Scientist: The target is UPF0401 protein c4569 from Escherichia coli O6:H1: MSDCHPVLLPEGPFSREQAVAVTTAYRNVLIEDDQGTHFRLVIRNAEGQLRWRCWNFEPDAGKQLNSYLASEGILRQ

The starting antibody Fv, numbered sequentially along each chain, is: VH: EVQLVQSGAEVKKPGSSVKVSCKASGGTSNNYAISWVRQAPGQGLEWMGVILMYDGDTNYAQKFQGRVTITADESTSTAYMELSSLRSEDTAVYYCARLEASHGDKFSWGQGTLVTVSS VL: NFMLTQPHSVSESPGKTVTISCTRSSGSIGGSYVQWYQQRPGSAPTTVIYENDERPSGVPDRFSGSIDSSSNSASLTISGLKTEDEADYYCQSSDSREKTTVFGGGTKLTVL

This is the structural model for those sequences.
């Protein structure tokens, strides 16, 4: 489907594959500080300013992400 | 405050192995990473590798690939670093450092373990 | 991997201000966060700055961190120097391309 749909993750820690799915759906969500075993998922605005980030292993990582995607996420066209 | 307590100093012969432990006091979740960093006498800090306690995944510095093995026992909140084929150049203080989700990029450091490799 | 270059040593008098630089050899300094560690002789490192400019609880506000994209460097600034600040200082960042942790070579601060 060429239309991007919101991508919501389970509420806990998330995998690299799940993070990649999010970065594919939203043009302003990035993987940063990648250290192999762990990485950050980051939301930045058009100016590159940080709006939100977390480590993929945070207990509520997916819950935080889903909330911030609703307010800050920009779906790819 | 979480404290990291490492096993005691070791004296080893060349060609042998050493296994250093790093126990987190305070009984926390497994939502943290443990890095191992060494420091030879009079030298700077050198990163060796990391384990994510959440899933046991590891990543090693290229220099140590093949000689270092980092493991974890989640039930005891303990990480281990084993370095094999020891040489005199491996004489160093070995530190564990914990990155936990609630503190961003802040590391909490263990007290260090001196490993001396001599014949 | 990129390198993080620090001066080998710096010195300054009590009460004065010192700045320790940490220059990244390739890629942007702003491409990953910079941490700073203090290590007194015979002791384990402790974090004095994380995420470029944040102080952990218990670290005095006379410690500050910054980055400068034009010089591709990070700086640790210590004002109101005290003799207890005499230590080795290390900057640290991550190399997301190589998925590794990179430490600077360390700076010995002497308070005269």
């Amino acid at each position: 489907m060429s239309d991007c749909h919101p991508v919501l993750l389970p509420e806990g820690p998330f995998s690299r594959e799940q993070a990649v799915a999010v970065t594919t759906a939203y043009r302003n969500v990035l993987i940063e500080d990648d250290q192999g075993t762990h990485f950050r998922l980051v939301i930045r605005n058009a100016e590159g300013q940080l709006r939100w980030r977390c480590w993929n292993f945070e207990p509520d990582a997916g819950k935080q992400l889903n909330s911030y995607l609703a307010s800050e996420g920009i779906l790819r066209q | 405050e979480v404290q990291l307590v490492q096993s005691g100093a070791e004296v080893k012969k060349p060609g042998s192995s050493v296994k250093v432990s790093c126990k987190a006091s305070g009984g926390t979740s497994n939502n943290y990473a443990i890095s191992w960093v060494r420091q030879a006498p009079g030298q700077g800090l050198e990163w060796m590798g990391v384990i994510l306690m959440y899933d046991g995944d590891t990543n090693y510095a290229q220099k140590f690939q093949g000689r270092v093995t980092i493991t974890a026992d989640e039930s005891t909140s303990t990480a281990y670093m084993e370095l094999s084929s020891l040489r005199s150049e491996d004489t160093a203080v070995y530190y564990c450092a914990r990155l936990e989700a609630s503190h961003g990029d802040k590391f909490s450091w263990g007290q260090g373990t001196l490993v001396t490799v001599s014949s | 991997n990129f390198m993080l270059t620090q001066p080998h040593s710096v010195s300054e008098s009590p009460g004065k201000t010192v700045t320790i630089s940490c220059t990244r050899s390739s890629g942007s300094i702003g491409g990953s966060y910079v941490q700073w560690y203090q290590q007194r002789p015979g002791s384990a490192p402790t974090t004095v700055i994380y995420e470029n400019d944040e102080r952990p609880s218990g670290v005095p506000d006379r410690f500050s961190g910054s980055i400068d994209s034009s010089s591709n460097s990070a700086s640790l600034t210590i004002s109101g120097l005290k003799t207890e600040d005499e230590a080795d200082y290390y900057c640290q960042s991550s190399d997301s391309r190589e998925k590794t942790t990179v430490f600077g070579g360390g700076t010995k601060l002497t308070v005269l």

Colleague: All structures and binding changes here are predicted, not measured.

Scientist: Would the VH A33P, D105Y variant bind less well than the starting design?

Colleague: No, it is predicted to bind better and becomes the current lead. VH P33 rests against target H38 and F57, where alanine only grazed H38. VH Y105 gives up a salt bridge to target R40 but keeps W55, adds D33 and hydrogen-bonds to Q35. Either ring may improve the fit.

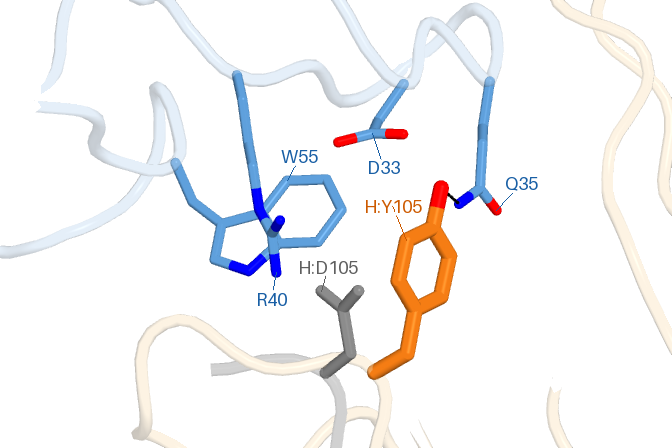
VH D105Y is shown with the old side chain gray, the new orange, and target D33, Q35, R40 and W55 blue. These views use one predicted model apiece and draw its polar contacts as dashes; only those that persist from model to model count as bonds in the text.

Scientist: Do VH N31T and L99K with VL S96I and K99A improve or worsen binding?

Colleague: They worsen predicted binding. The VL substitutions lose a backbone hydrogen bond to target D34 and packing along D34 to G36. VH T31 keeps its bond to target F57, while VH K99 puts a possibly costly charge against W55 and F57.

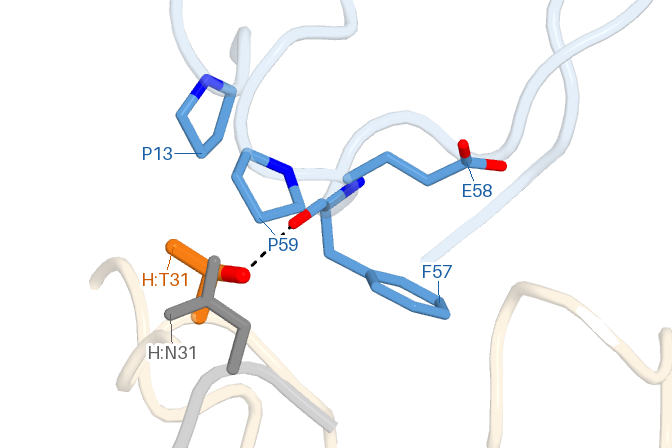
VH N31T appears with target P13 and F57.

Scientist: My claim is that VH L52F, D57S, L99K and G104N beat the current lead. Agree?

Colleague: Disagree; computed binding is far worse. The original residues contact target T37, W55 and F57, but the variant cannot be placed reliably, so the cause is unclear.

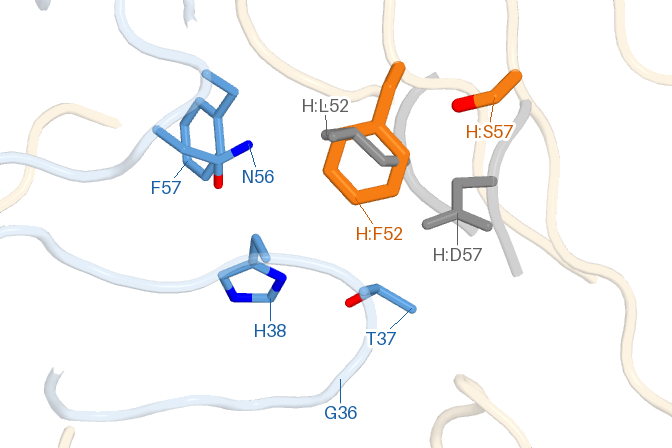
VH L52F and D57S appear with target T37 and F57.

Scientist: How does binding shift, if at all, with VH A101S and S102K plus VL G31N and E98I?

Colleague: Upward, in the prediction, and all four carry forward. Where alanine only brushed target E58, VH S101 hydrogen-bonds to it and packs against F57. VH K102 brings a complementary charge near E58, with little contact. Neither VL position steadily touches the target, though this step isolates no substitution.

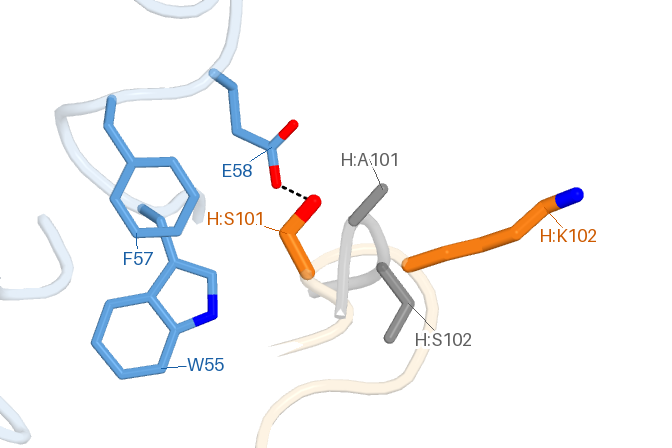
VH A101S and S102K appear with target F57 and E58.

Scientist: Rate VH T58A with VL Y33S as positive, negative or null for affinity.

Colleague: Null is predicted, so the current lead stays. VL S33 trades tyrosine's contacts with target D33 and R53 for a hydrogen bond to R40, while other bonds come and go. VH position 58 remains peripheral.

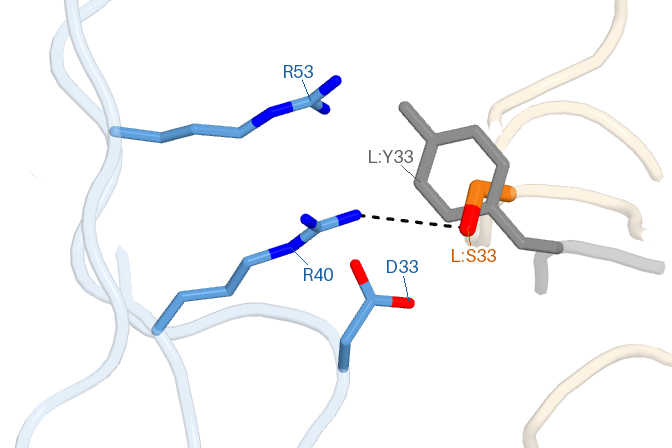
VL Y33S appears with target D33, R40 and R53.

Scientist: Would VH Y32F and V50Q with VL S96K and K99A bind less well?

Colleague: Yes, that is the prediction. VH Q50 gains hydrogen bonds to target Q35 and T37, but VH N59 loses its bond to Q35 and VH F32 loosens from F57. The VL substitutions surrender most contact with target D34 to G36.

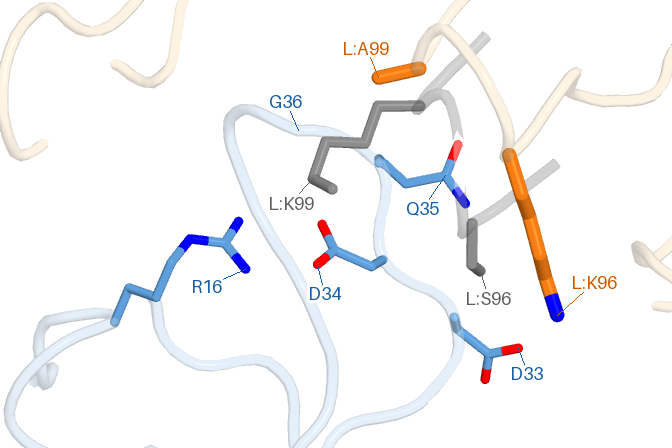
VL K99A and S96K appear with target D34, Q35 and G36.

Scientist: Do VH N31V, N59S and S101E with VL S96Y help or hurt?

Colleague: They hurt modelled binding greatly. Hydrogen bonds to target F57, Q35, E58 and D34 disappear, although VL Y96 gains one to D33. Target E58 may also repel VH E101.

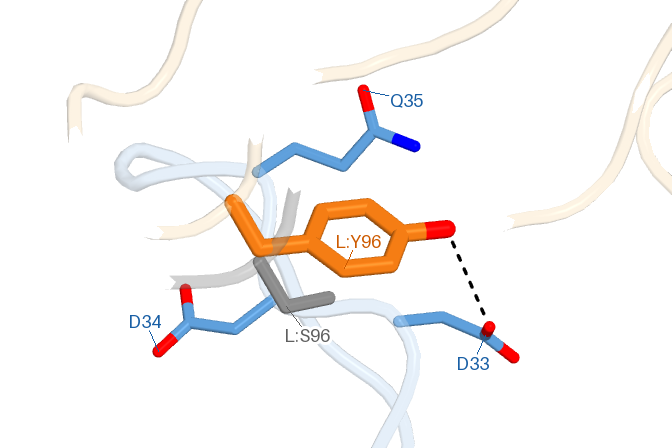
VL S96Y appears with target D33, D34 and Q35.

Scientist: I claim VH N30G with VL Y33S makes a better binder. Agree?

Colleague: Agree, it is predicted to bind better and becomes the current lead. VL S33 again swaps target R53 for R40, and VL S94 and S96 gain hydrogen bonds to target D33 as two to Q35 disappear. VH position 30 has no steady contact before or after, so contacts don't explain why this pairing outperforms the earlier one.

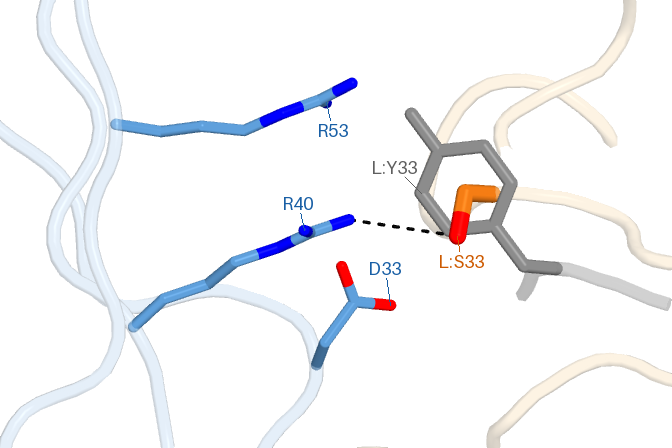
VL Y33S is drawn beside target D33, R40 and R53.

Scientist: How does binding shift with VH D57G, S101D and G104Y plus VL T100K?

Colleague: Sharply downward, by prediction. VH G57 loosens from target T37, VL K100 loses a backbone bond to target Q35, and VH D101 loses the bond to target E58, perhaps through repulsion. VH Y104's new packing against target R53 doesn't compensate.

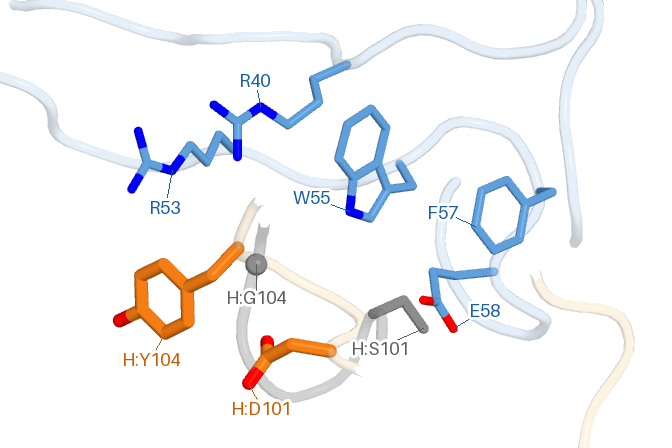
VH G104Y and S101D appear with target R53, W55 and E58.

Scientist: Rate VH P33V and D57Y with VL K99N and T101R for affinity.

Colleague: Strongly negative, as computed. The replaced residues contact target D34 to H38 and F57. No dependable arrangement emerges for the variant, so which contacts fail is unknown.

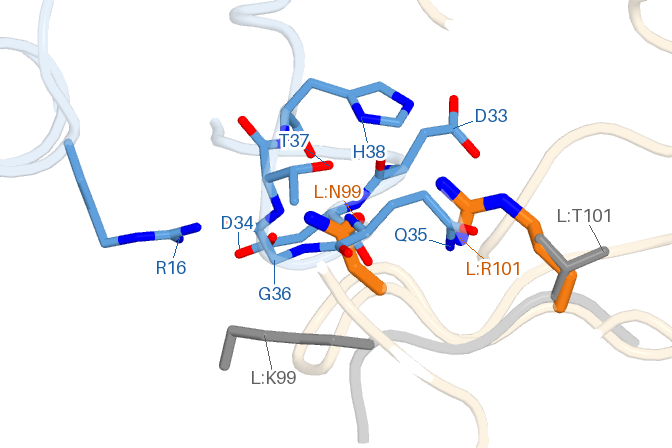
VL K99N and T101R are overlaid on the earlier pose beside target R16, D34 and Q35.

Scientist: Would VH V50T and S101N with VL S94G and T100F bind less well?

Colleague: Yes, far less well in the model. Packing against target T37 fades, and the substituted positions lose hydrogen bonds to target E58, D33 and Q35. Small hydroxyl side chains may fit those three polar sites better.

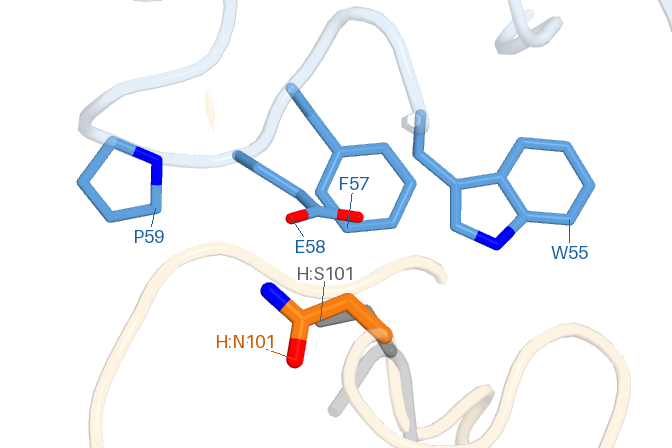
VH S101N appears with target F57 and E58.

Scientist: Does VH L99I with VL E51W improve or worsen binding?

Colleague: It worsens predicted binding. VH I99 still meets target W55 and F57, though neighbouring contacts slip. VL W51 packs against target R40 and R53 but cannot replace glutamate's salt bridges, a plausible cost even with VL E54 now pairing with R53.

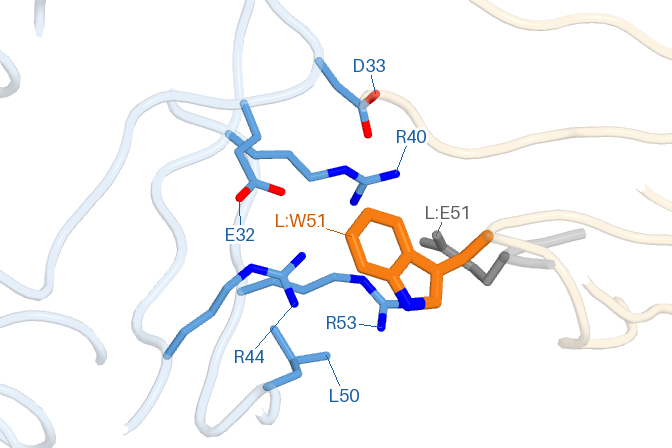
VL E51W appears with target R40, L50 and R53.

Scientist: Suppose I claim VH P33N and G104Y with VL S33D and S94D bind better.

Colleague: I disagree; predicted binding is far worse, with no trustworthy placement. VL S94 hydrogen-bonds to target D33, so aspartate there might be repelled, but that is conjecture.

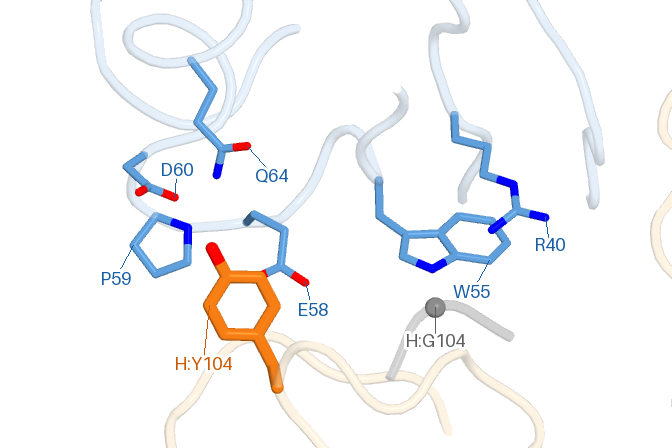
VH G104Y is overlaid on the earlier pose beside target R40 and W55.

Scientist: Does binding shift with VH Y105R plus VL S33D, S94I and D95S?

Colleague: It shifts downward in the model. VH R105 loses tyrosine's packing against target D33 and W55, and VL I94 loses serine's hydrogen bond. VL D33 forms salt bridges with target R40 and R53 but sits near the target's own negative D33.

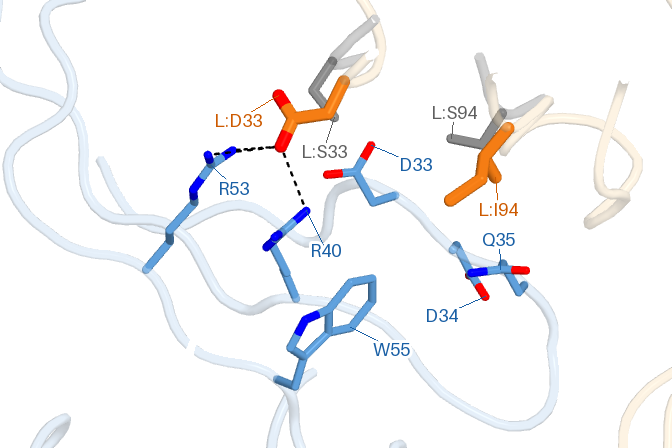
VL S33D and S94I appear with target D33, R40 and R53.

Scientist: How would you rate VH Y32W with D57F?

Colleague: Negative for predicted affinity. VH W32 packs more closely against target F57, but VH F57 makes less contact with target T37 than aspartate did, and VL T100 loses its bond to target Q35.

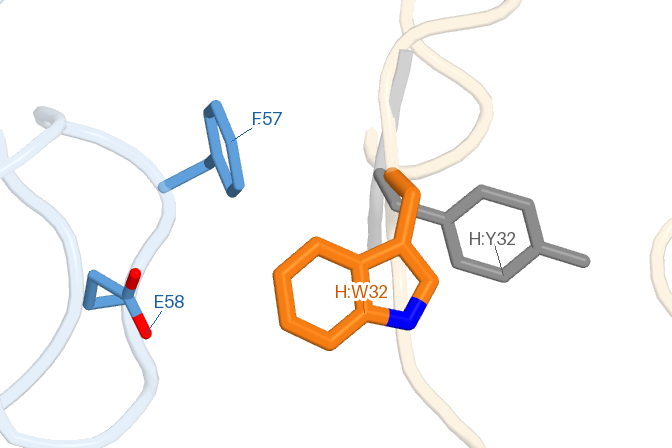
VH Y32W appears with target F57 and E58.

Scientist: Would VH Y105M with VL T100S bind less well?

Colleague: Yes, it is expected to. VH M105 still packs against target D33 and W55, and VL S100 keeps the backbone bond to target Q35, so the contacts leave this step unexplained.

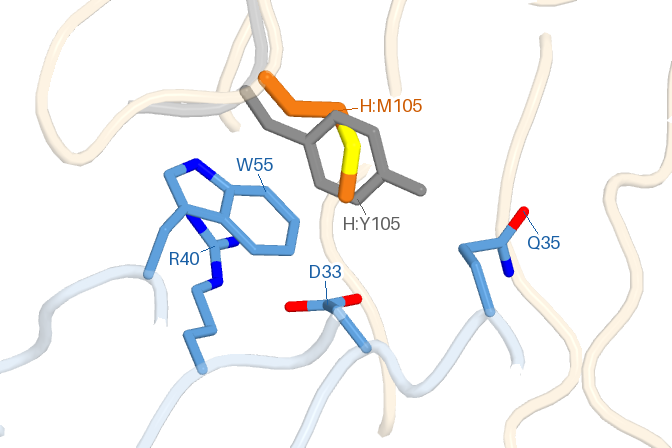
VH Y105M appears with target D33 and W55.

Scientist: Does VH N31D with VL E51T improve or worsen binding?

Colleague: It greatly worsens computed binding. VH position 31 only skims target F57 either way. VL T51 loses the salt bridges to target R40 and R53, and hydrogen bonds elsewhere to R40, D33 and E58 vanish. Losing the glutamate's charge is again a plausible cause.

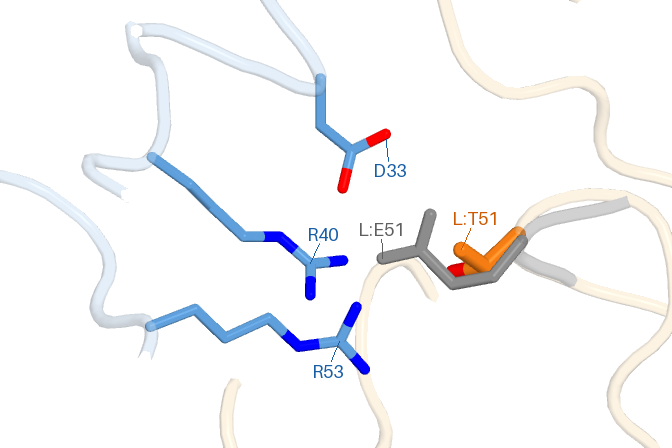
VL E51T appears with target R40 and R53, the old binder overlaid on the new pose.

Scientist: Which design is best overall?

Colleague: The current lead, predicted to bind far better than the start, with a confidently modelled interface. It carries VH N30G, A33P, A101S, S102K and D105Y, plus VL G31N, Y33S and E98I: VH: EVQLVQSGAEVKKPGSSVKVSCKASGGTSGNYPISWVRQAPGQGLEWMGVILMYDGDTNYAQKFQGRVTITADESTSTAYMELSSLRSEDTAVYYCARLESKHGYKFSWGQGTLVTVSS VL: NFMLTQPHSVSESPGKTVTISCTRSSGSIGNSSVQWYQQRPGSAPTTVIYENDERPSGVPDRFSGSIDSSSNSASLTISGLKTEDEADYYCQSSDSRIKTTVFGGGTKLTVL

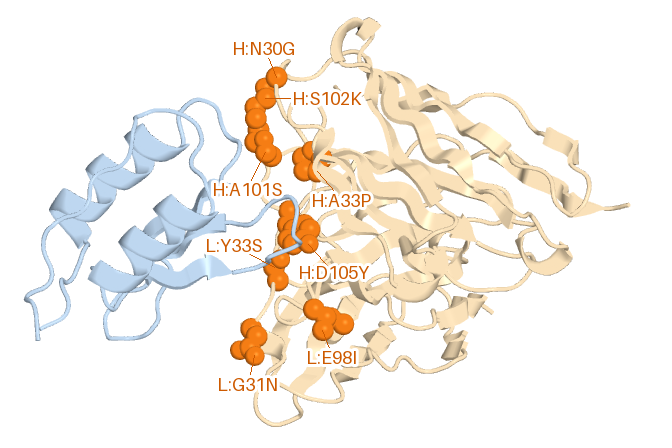
The final complex shows the target pale blue, the binder pale orange and the substituted side chains as orange spheres.

Scientist: What does this target want from a binder?

Colleague: The predictions favor nonpolar or aromatic packing against target T37, H38, W55 and F57, supplied by VH P33, V50, L52, L99 and Y105. They favor an acid at VL 51 facing target R40 and R53, and serine at VH 101 for target E58. The target's D33 to G36 loop suits small hydrogen-bonding residues, namely VH N59 and VL S94, S96, T100 and T101, alongside VL K99's long side chain.

They disfavor variants that strip those loop contacts, replace VL E51 or VH D57, enlarge VH G104, or put lysine at VH 99 or an acid at VH 101. Every step combines substitutions, so each single-position preference remains an inference.